# Antibody edits against holo-[acyl-carrier-protein] synthase

This site on the holo-[acyl-carrier-protein] synthase of Veillonellaceae posed a mixed chemical problem. Its helices set nonpolar side chains among arginines and lysines, beside a glycine-containing loop. An antibody Fv had to cover oily surface while accommodating charges that are costly to strip of water.

Target sequence: MRCGIDIVQISRIEDMSMNHEKSLSRFFTEREIMYCRQRVRGQYASLAGIFAAKEAFFKALGTGFRKGKWTEVEIDHTDMGAPFFVFYGYYNQTAMALSGYMPALSISHDGDYAVAQVVWEIS

Starting Fv: VH: QITLKESGPTLVKPTQTLTLTCTFSGFSLSTYGISVSWIRQPPGKALEWLASILSDDDKYNNPSLKSRLTVTKDTSKNQVVLTMTNMDPVDTATYYCARGDNHGFYEGALEVWGQGTLVTVSS VL: DIQMTQSPSSLSTSVGDRVTITCRASQGIEDRLAWYQQKPGKAPKLLIYAGFFLQSGVASRFSGSGSGTDFTFTISSLQPEDVATYFCQQLYSDSWTFGQGTKLEIK

Predicted structure:
Amino acid sequence: MRCGIDIVQISRIEDMSMNHEKSLSRFFTEREIMYCRQRVRGQYASLAGIFAAKEAFFKALGTGFRKGKWTEVEIDHTDMGAPFFVFYGYYNQTAMALSGYMPALSISHDGDYAVAQVVWEIS
Amino acid sequence: QITLKESGPTLVKPTQTLTLTCTFSGFSLSTYGISVSWIRQPPGKALEWLASILSDDDKYNNPSLKSRLTVTKDTSKNQVVLTMTNMDPVDTATYYCARGDNHGFYEGALEVWGQGTLVTVSS
Amino acid sequence: DIQMTQSPSSLSTSVGDRVTITCRASQGIEDRLAWYQQKPGKAPKLLIYAGFFLQSGVASRFSGSGSGTDFTFTISSLQPEDVATYFCQQLYSDSWTFGQGTKLEIK
């Protein structure tokens, strides 16, 4: 069993989105950006939650980010709004090599902070 | 408080092997996503990255010096050791060790450096 | 190797002036770039990472921008304690490289 947790300041993500917009596509997929922009008041909290989810995944993986791309770890949502991971490329290979189970993901936010937790059964 | 300190000989003769030890405190190299790197700086010149060792034993060497460099760690002693063979007067430089963090937006940036040790290569 | 070229090599200006230093990568590095300050006789100090994020404890007069190949480091209002050499570093490839440095002095 592995876990990871990360806390992200929403205002830092807001600043990046407003003042460094070209950097968004390095960290977020087009689908993630579109999903968050549909959240009128909550778009930056949603982006911060997605970033925290990627960081929580890297902590559970145990290496942090060094190889691959941030967009190879994508957060999608069920029809009921529950977040889950979709992996591509290097991080799909790395995740599959570590476990046959998908990591479980939960995201929450309050005030200027978003938090994500990953719990991952290793097979 | 995170600290790193370089130790080893300050004078080396041409053709000899240099061995430098980085002793650190305030963190463990068994912690995922943490690295230690060696960087040198000839007097009045640019910084040159030499090697990195990560918590998962991944190692990276500057390809221009690859055959001359060995980096190892002793996690129980909080030490990283650099060995550089066939020293030459052009290798005269201040040698630094530094802690890198692969979490979040850091992506390996060298956030804490040792004070450095000057190594002179002369007959 | 990805070569990092800084401009200018040296700069002399007055307290309170805006300072701009550029760094150009020989190929795209996204925004995987850090800026360091090195005072004489001291180790480098991380100022900026990921091209634009400010390190904890670093004054807000420092900033970074750019992506791809062209990056800019700015001091909004130069202070006497900012006399130093400034280096950029790419962290995109497996073989990290630094710019040659920019020496900043006060007139």
């Amino acid at each position: 069993m592995r876990c990871g947790i990360d806390i992200v300041q929403i205002s830092r993500i807001e600043d990046m989105s407003m003042n460094h917009e070209k950097s968004l596509s390095r960290f977020f997929t087009e689908r993630e950006i579109m999903y968050c922009r549909q959240r009128v008041r909550g778009q930056y909290a949603s982006l911060a939650g997605i970033f925290a989810a990627k960081e929580a995944f890297f902590k559970a993986l145990g290496t942090g980010f060094r190889k691959g791309k941030w967009t190879e770890v994508e957060i999608d949502h069920t029809d009921m709004g529950a977040p889950f991971f979709v992996f591509y490329g290097y991080y799909n290979q790395t995740a599959m090599a570590l476990s046959g189970y998908m990591p479980a993901l939960s995201i929450s936010h309050d005030g200027d902070y978003a938090v994500a937790q990953v719990v991952w059964e290793i097979s | 408080q995170i600290t790193l300190k370089e130790s080893g000989p300050t004078l080396v003769k041409p053709t000899q092997t240099l061995t430098l030890t980085c002793t650190f405190s305030g963190f463990s190299l068994s912690t995922y996503g943490i690295s230690v790197s060696w960087i040198r700086q000839p007097p009045g010149k640019a910084l040159e990255w030499l090697a990195s060792i990560l918590s998962d034993d991944d190692k990276y060497n500057n390809p221009s010096l690859k055959s001359r460099l060995t980096v190892t760690k002793d996690t129980s002693k909080n030490q990283v050791v650099l060995t550089m063979t066939n020293m030459d007067p052009v290798d005269t430089a201040t040698y630094y060790c530094a802690r890198g963090d692969n979490h979040g937006f850091y992506e390996g940036a060298l956030e804490v450096w040792g004070q450095g040790t000057l190594v002179t290569v002369s007959s | 190797d990805i070569q990092m070229t800084q401009s200018p090599s040296s700069l002399s200006t007055s307290v309170g002036d805006r300072v701009t230093i550029t760094c150009r990568a020989s190929q795209g590095i996204e925004d995987r770039l850090a800026w360091y300050q090195q005072k004489p006789g001291k180790a480098p100090k991380l100022l900026i990472y990921a091209g634009f994020f400010l390190q904890s404890g670093v004054a807000s007069r420092f900033s970074g921008s750019g992506s791809g190949t062209d990056f800019t480091f700015t001091i909004s209002s130069l202070q006497p304690e900012d006399v130093a050499t400034y280096f950029c570093q790419q962290l995109y490839s497996d073989s990290w490289t630094f710019g040659q440095g920019t020496k900043l002095e006060i007139k």

All structures and outcomes were computed predictions, untested by experiment. Numbering ran sequentially along each chain, not by an antibody scheme. Residues marked heavy or light belonged to the binder, and the rest to the target. Each mutant was compared with the parent, the best design at that point.

## 1. Heavy Gly33

The first mutant had leucine in place of heavy Gly33, a CDR-H1 residue without a lasting target contact. It looked like neither a better nor a worse predicted binder than the parent, and was set aside. The leucine rested against Lys59 and Gly64, while target Arg66 traded heavy Tyr60 for salt bridges with heavy Asp56 and Asp58, apparently to no net benefit.

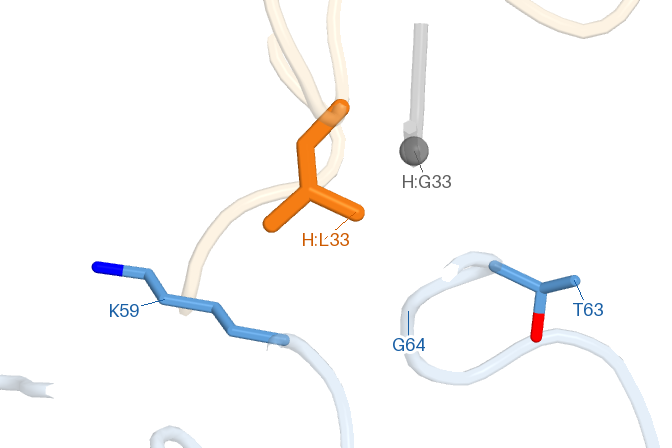
Leucine (orange) in place of heavy Gly33 (gray), with target Lys59, Thr63 and Gly64 (blue). Dashes in these pictures mark polar contacts in a single prediction; only those that persist from model to model count as bonds in the text.

## 2. Light Glu30 and Arg32

Serine went in place of light Glu30, and asparagine in place of light Arg32. Both CDR-L1 residues had leaned on target Arg26, the glutamate forming a salt bridge. With these edits applied, predicted binding was reduced. The modelled placement was uncertain, but lost charge pairing or packing may have contributed.

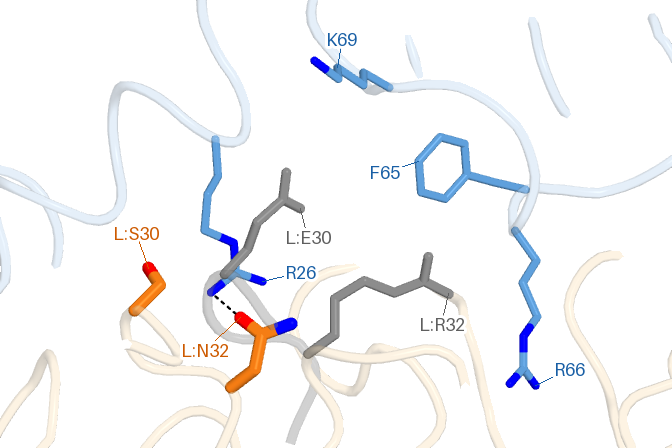
Serine and asparagine in place of light Glu30 and Arg32, with target Arg26, Phe65 and Arg66.

## 3. Heavy Gly104 and light Arg32

Asparagine went in place of both heavy Gly104, whose CDR-H3 backbone hydrogen-bonded to target Glu55, and light Arg32, the neighbour of Arg26. This binder was predicted to underperform the parent by far. No dependable structure emerged. A side chain at the glycine position may have crowded the loop, though the edits could not be separated.

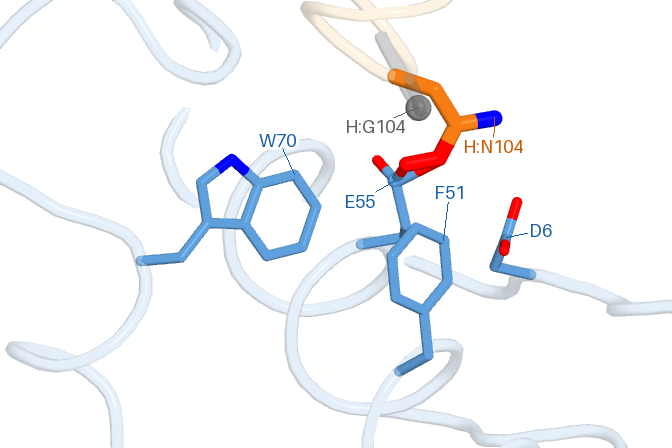
Asparagine in place of heavy Gly104, with target Asp6, Phe51, Glu55 and Trp70.

## 4. Heavy Phe105 and light Arg32

This mutant combined leucine in place of heavy Phe105 with asparagine in place of light Arg32. The ring had nestled among target Ile13, Met16, Phe27 and Phe51, and the arginine against Arg26. The complex was predicted to form far less readily, and its geometry was unresolved. Leucine may have underfilled the hydrophobic pocket, with the light edit possibly contributing.

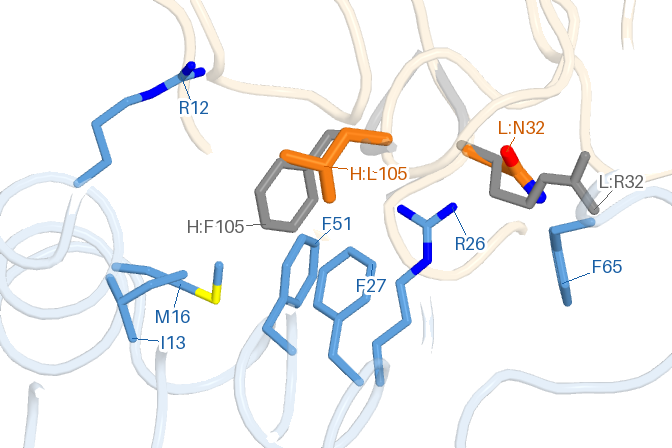
Leucine in place of heavy Phe105 and asparagine in place of light Arg32, with target Ile13, Met16, Arg26, Phe27 and Phe51.

## 5. Heavy Glu107 and light Trp96

Arginine went in place of heavy Glu107, and tyrosine in place of light Trp96. The glutamate had formed a salt bridge with target Arg26, touched Phe65 and hydrogen-bonded to Trp70; the CDR-L3 tryptophan had met Arg66. The mutant looked like a worse predicted binder than the parent. Its contacts were unclear, though repulsion from Arg26 was a plausible factor.

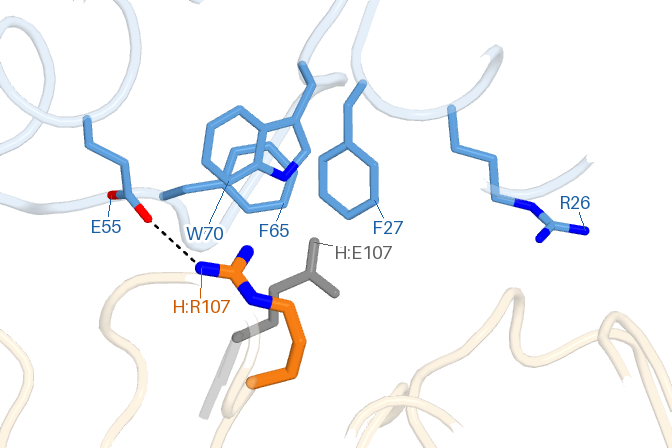
Arginine in place of heavy Glu107, with target Arg26, Phe65 and Trp70.

## 6. Light Asp31 and Phe53

Tryptophan went in place of both light Asp31, which hydrogen-bonded to target Ser23 and paired with Arg26, and light Phe53, which lay against Arg12. With these edits applied, predicted binding was greatly reduced. The Fv could not be placed reliably. Added bulk or lost polar bonds could have been responsible.

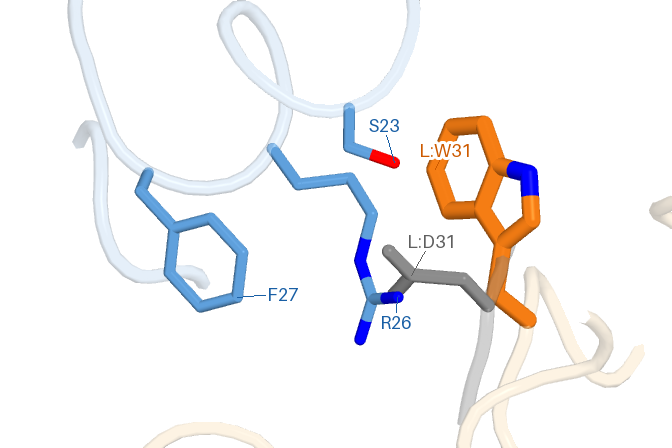
Tryptophan in place of light Asp31, with target Ser23, Arg26 and Phe27.

## 7. Heavy Gly104 and Phe105

Tyrosine went in place of heavy Gly104, the partner of target Glu55, and methionine in place of heavy Phe105, the pocket's occupant. The binder bearing both underperformed the parent in the prediction, with no clear arrangement on the target. Bulk at the glycine position, or a flexible chain replacing a flat ring, perhaps spoiled the fit.

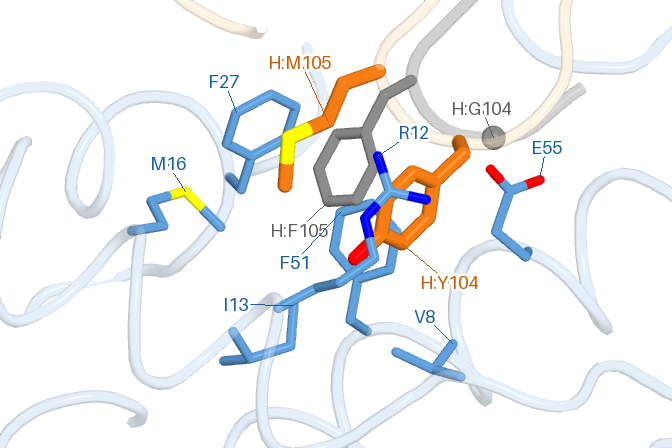
Tyrosine and methionine in place of heavy Gly104 and Phe105, with target Ile13, Met16, Phe27, Phe51 and Glu55.

## 8. Heavy Ser55

Tryptophan went in place of heavy Ser55, a CDR-H2 residue with no regular target partner. Upon this edit, the modelled complex formed far more readily, and the mutant became the parent. The indole lay against Thr63, while target Arg66 left heavy Tyr60 for salt bridges with heavy Asp56 and Asp58. Mutant 1 had shown the same exchange without benefit, so the ring's coverage of the target loop seemed the likelier cause.

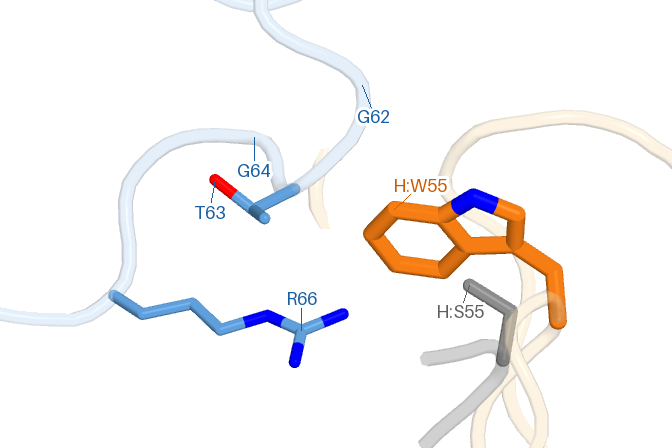
Tryptophan in place of heavy Ser55, with target Gly62, Thr63, Gly64 and Arg66.

## 9. Light Leu33

Valine went in place of light Leu33, in CDR-L1 but without sustained target contact. The mutant looked like a better predicted binder and became the parent. Valine did not engage the target either, so contacts left the gain unexplained; an indirect effect on loop shape was possible.

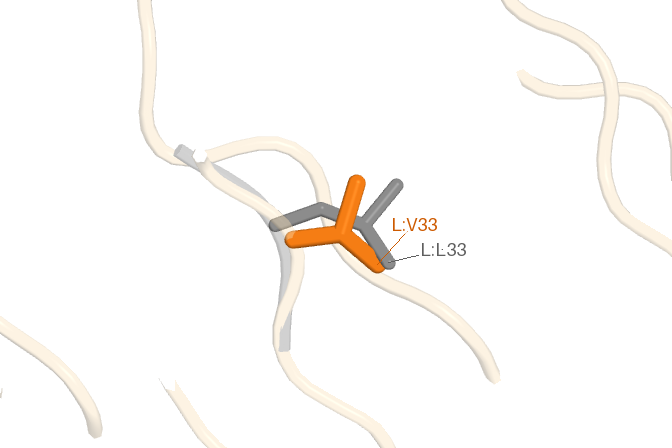
Valine in place of light Leu33, with no target residue near enough to draw.

## 10. Light Arg32

Aspartate went in place of light Arg32, which had pressed against target Arg26 despite their shared positive charge. With this edit applied, predicted binding fell sharply, and the structure was uncertain. The long side chain's packing may have outweighed the repulsion, a reading consistent with the losses in every mutant carrying asparagine here.

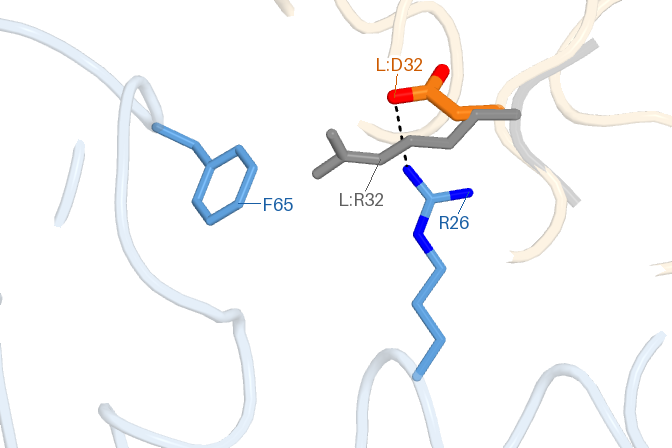
Aspartate in place of light Arg32, with target Arg26 and Phe65.

## 11. Light Tyr49

Tryptophan went in place of light Tyr49, a framework residue hydrogen-bonded to target Arg12. This binder was predicted to fall far short of the parent. The indole only grazed Arg12, and heavy Glu107 lost its hydrogen bond to Trp70. The larger ring apparently could not substitute for a well-placed hydroxyl.

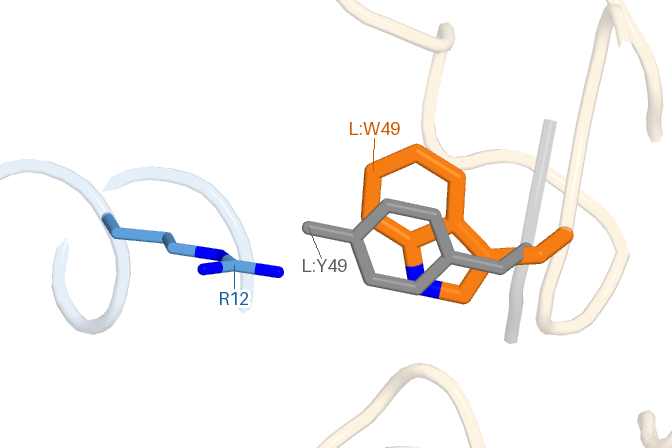
Tryptophan in place of light Tyr49, with target Arg12.

## 12. Heavy Phe105 and light Asp31

Leucine went in place of both heavy Phe105, in the hydrophobic pocket, and light Asp31, the partner of target Ser23 and Arg26. The complex was expected to form far less readily. No trustworthy contacts could be read, but poorer pocket filling and lost polar bonds were both candidates.

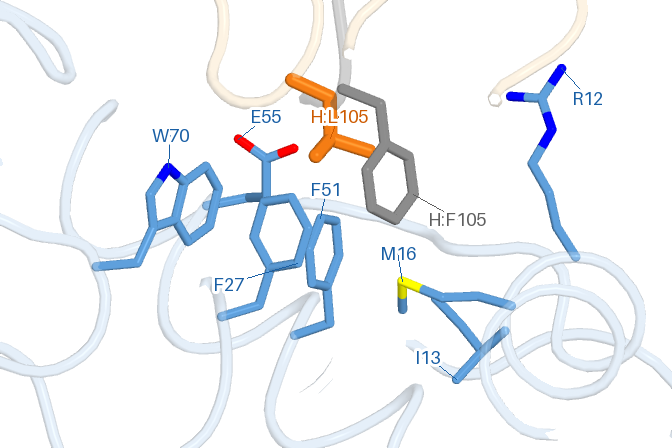
Leucine in place of heavy Phe105, with target Ile13, Met16, Phe27 and Phe51.

## 13. Light Asp31

Arginine went in place of light Asp31, reversing the charge that engaged target Ser23 and Arg26. The mutant looked like a far worse predicted binder than the parent. Its orientation stayed in doubt, but a salt bridge had probably given way to repulsion.

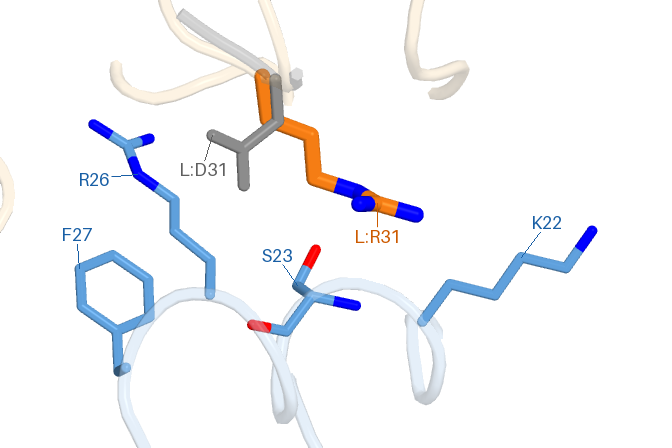
Arginine in place of light Asp31, with target Lys22, Ser23 and Arg26.

## 14. Heavy Asp58 and light Glu30

Tyrosine went in place of heavy Asp58, and aspartate in place of light Glu30. The old residues had formed salt bridges with target Arg66 and Arg26, respectively. With both edits applied, predicted binding was enhanced, and the mutant became the parent. Each new residue lay against the same arginine without a salt bridge. Packing may have sufficed because heavy Asp56 and light Asp31 still balanced those charges, but neither edit could be credited alone.

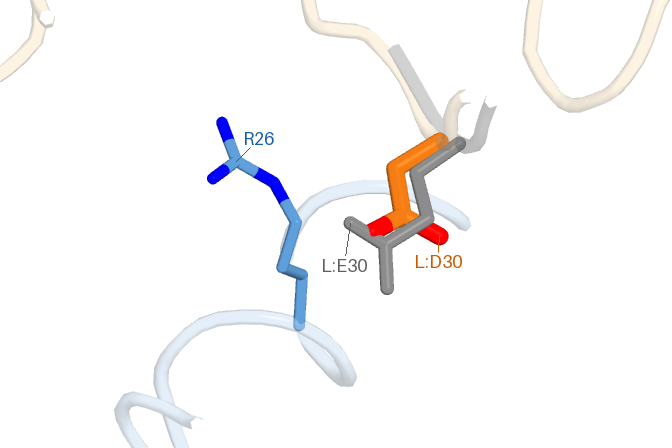
Aspartate in place of light Glu30, with target Arg26.

## 15. Heavy Trp55

Leucine went in place of heavy Trp55, which in this parent covered target Thr63 and hydrogen-bonded to the Gly62 backbone. The binder greatly underperformed the parent in the prediction. Leucine held no stable contact, and the Fv shifted. Heavy Asp56 and Tyr58 released Arg66, and light Asp30 left Arg26, while heavy Tyr60, Phe105 and Glu107 picked up target Arg66, Arg12 and Phe65, respectively. Like serine, leucine lacked the broad ring and indole NH that probably anchored this region.

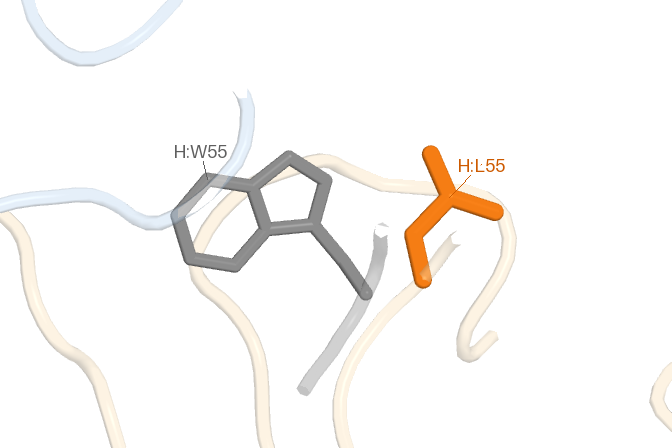
Leucine in place of heavy Trp55, with the old binder overlaid on the new pose and no target residue near enough to draw.

## 16. Light Asp31

Tyrosine went in place of light Asp31, still bonded to target Ser23 and Arg26. Upon this edit, the modelled complex formed far less readily. The ring touched Ser23 but kept neither the hydrogen bond nor the salt bridge. Together with the tryptophan, leucine and arginine mutants, this suggested a need for the carboxylate.

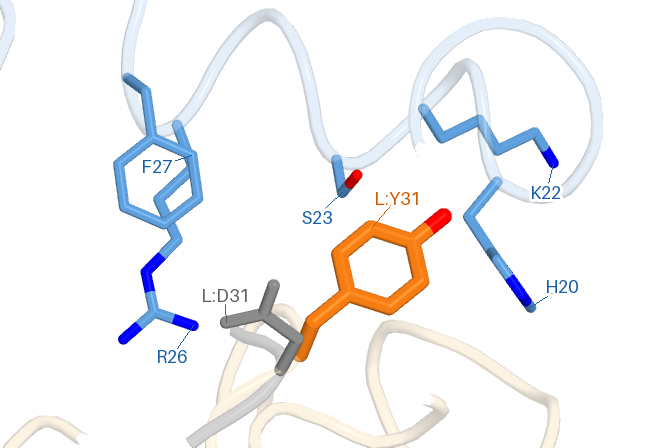
Tyrosine in place of light Asp31, with target His20, Lys22, Ser23 and Arg26.

## What the predictions favored

Mutant 14 was the best design, predicted to bind far better than the start. It carried tryptophan in place of heavy Ser55, tyrosine in place of heavy Asp58, aspartate in place of light Glu30 and valine in place of light Leu33.

Final Fv: VH: QITLKESGPTLVKPTQTLTLTCTFSGFSLSTYGISVSWIRQPPGKALEWLASILWDDYKYNNPSLKSRLTVTKDTSKNQVVLTMTNMDPVDTATYYCARGDNHGFYEGALEVWGQGTLVTVSS VL: DIQMTQSPSSLSTSVGDRVTITCRASQGIDDRVAWYQQKPGKAPKLLIYAGFFLQSGVASRFSGSGSGTDFTFTISSLQPEDVATYFCQQLYSDSWTFGQGTKLEIK

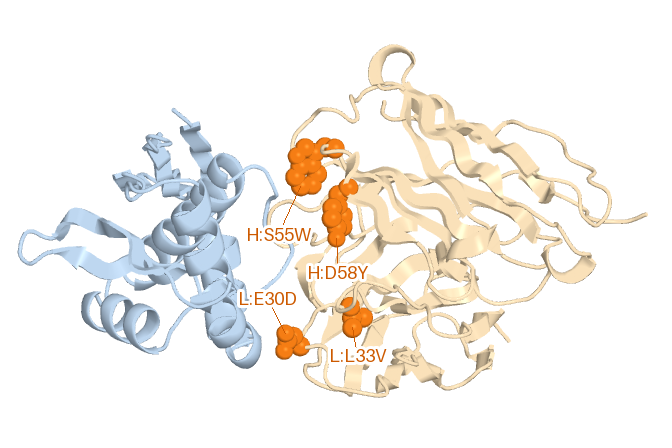
The final complex, with the target pale blue, the binder pale orange and side chains differing from the start as orange spheres.

The predictions most clearly favored tryptophan at heavy 55 against target Gly62 and Thr63, aspartate at light 31 for Ser23 and Arg26, arginine at light 32 alongside Arg26, and tyrosine at light 49 for Arg12. Valine was preferred to leucine at light 33, for no evident contact reason.

Paired edits gave less direct support to glycine at heavy 104, phenylalanine at heavy 105 in the hydrophobic pocket, an acid at heavy 107, and heavy Tyr58 combined with light Asp30. The predictions argued against removing the acid at light 31, exchanging interface aromatics for leucine, enlarging light Tyr49 to tryptophan, and assuming that any position near a target arginine would benefit from a negative charge.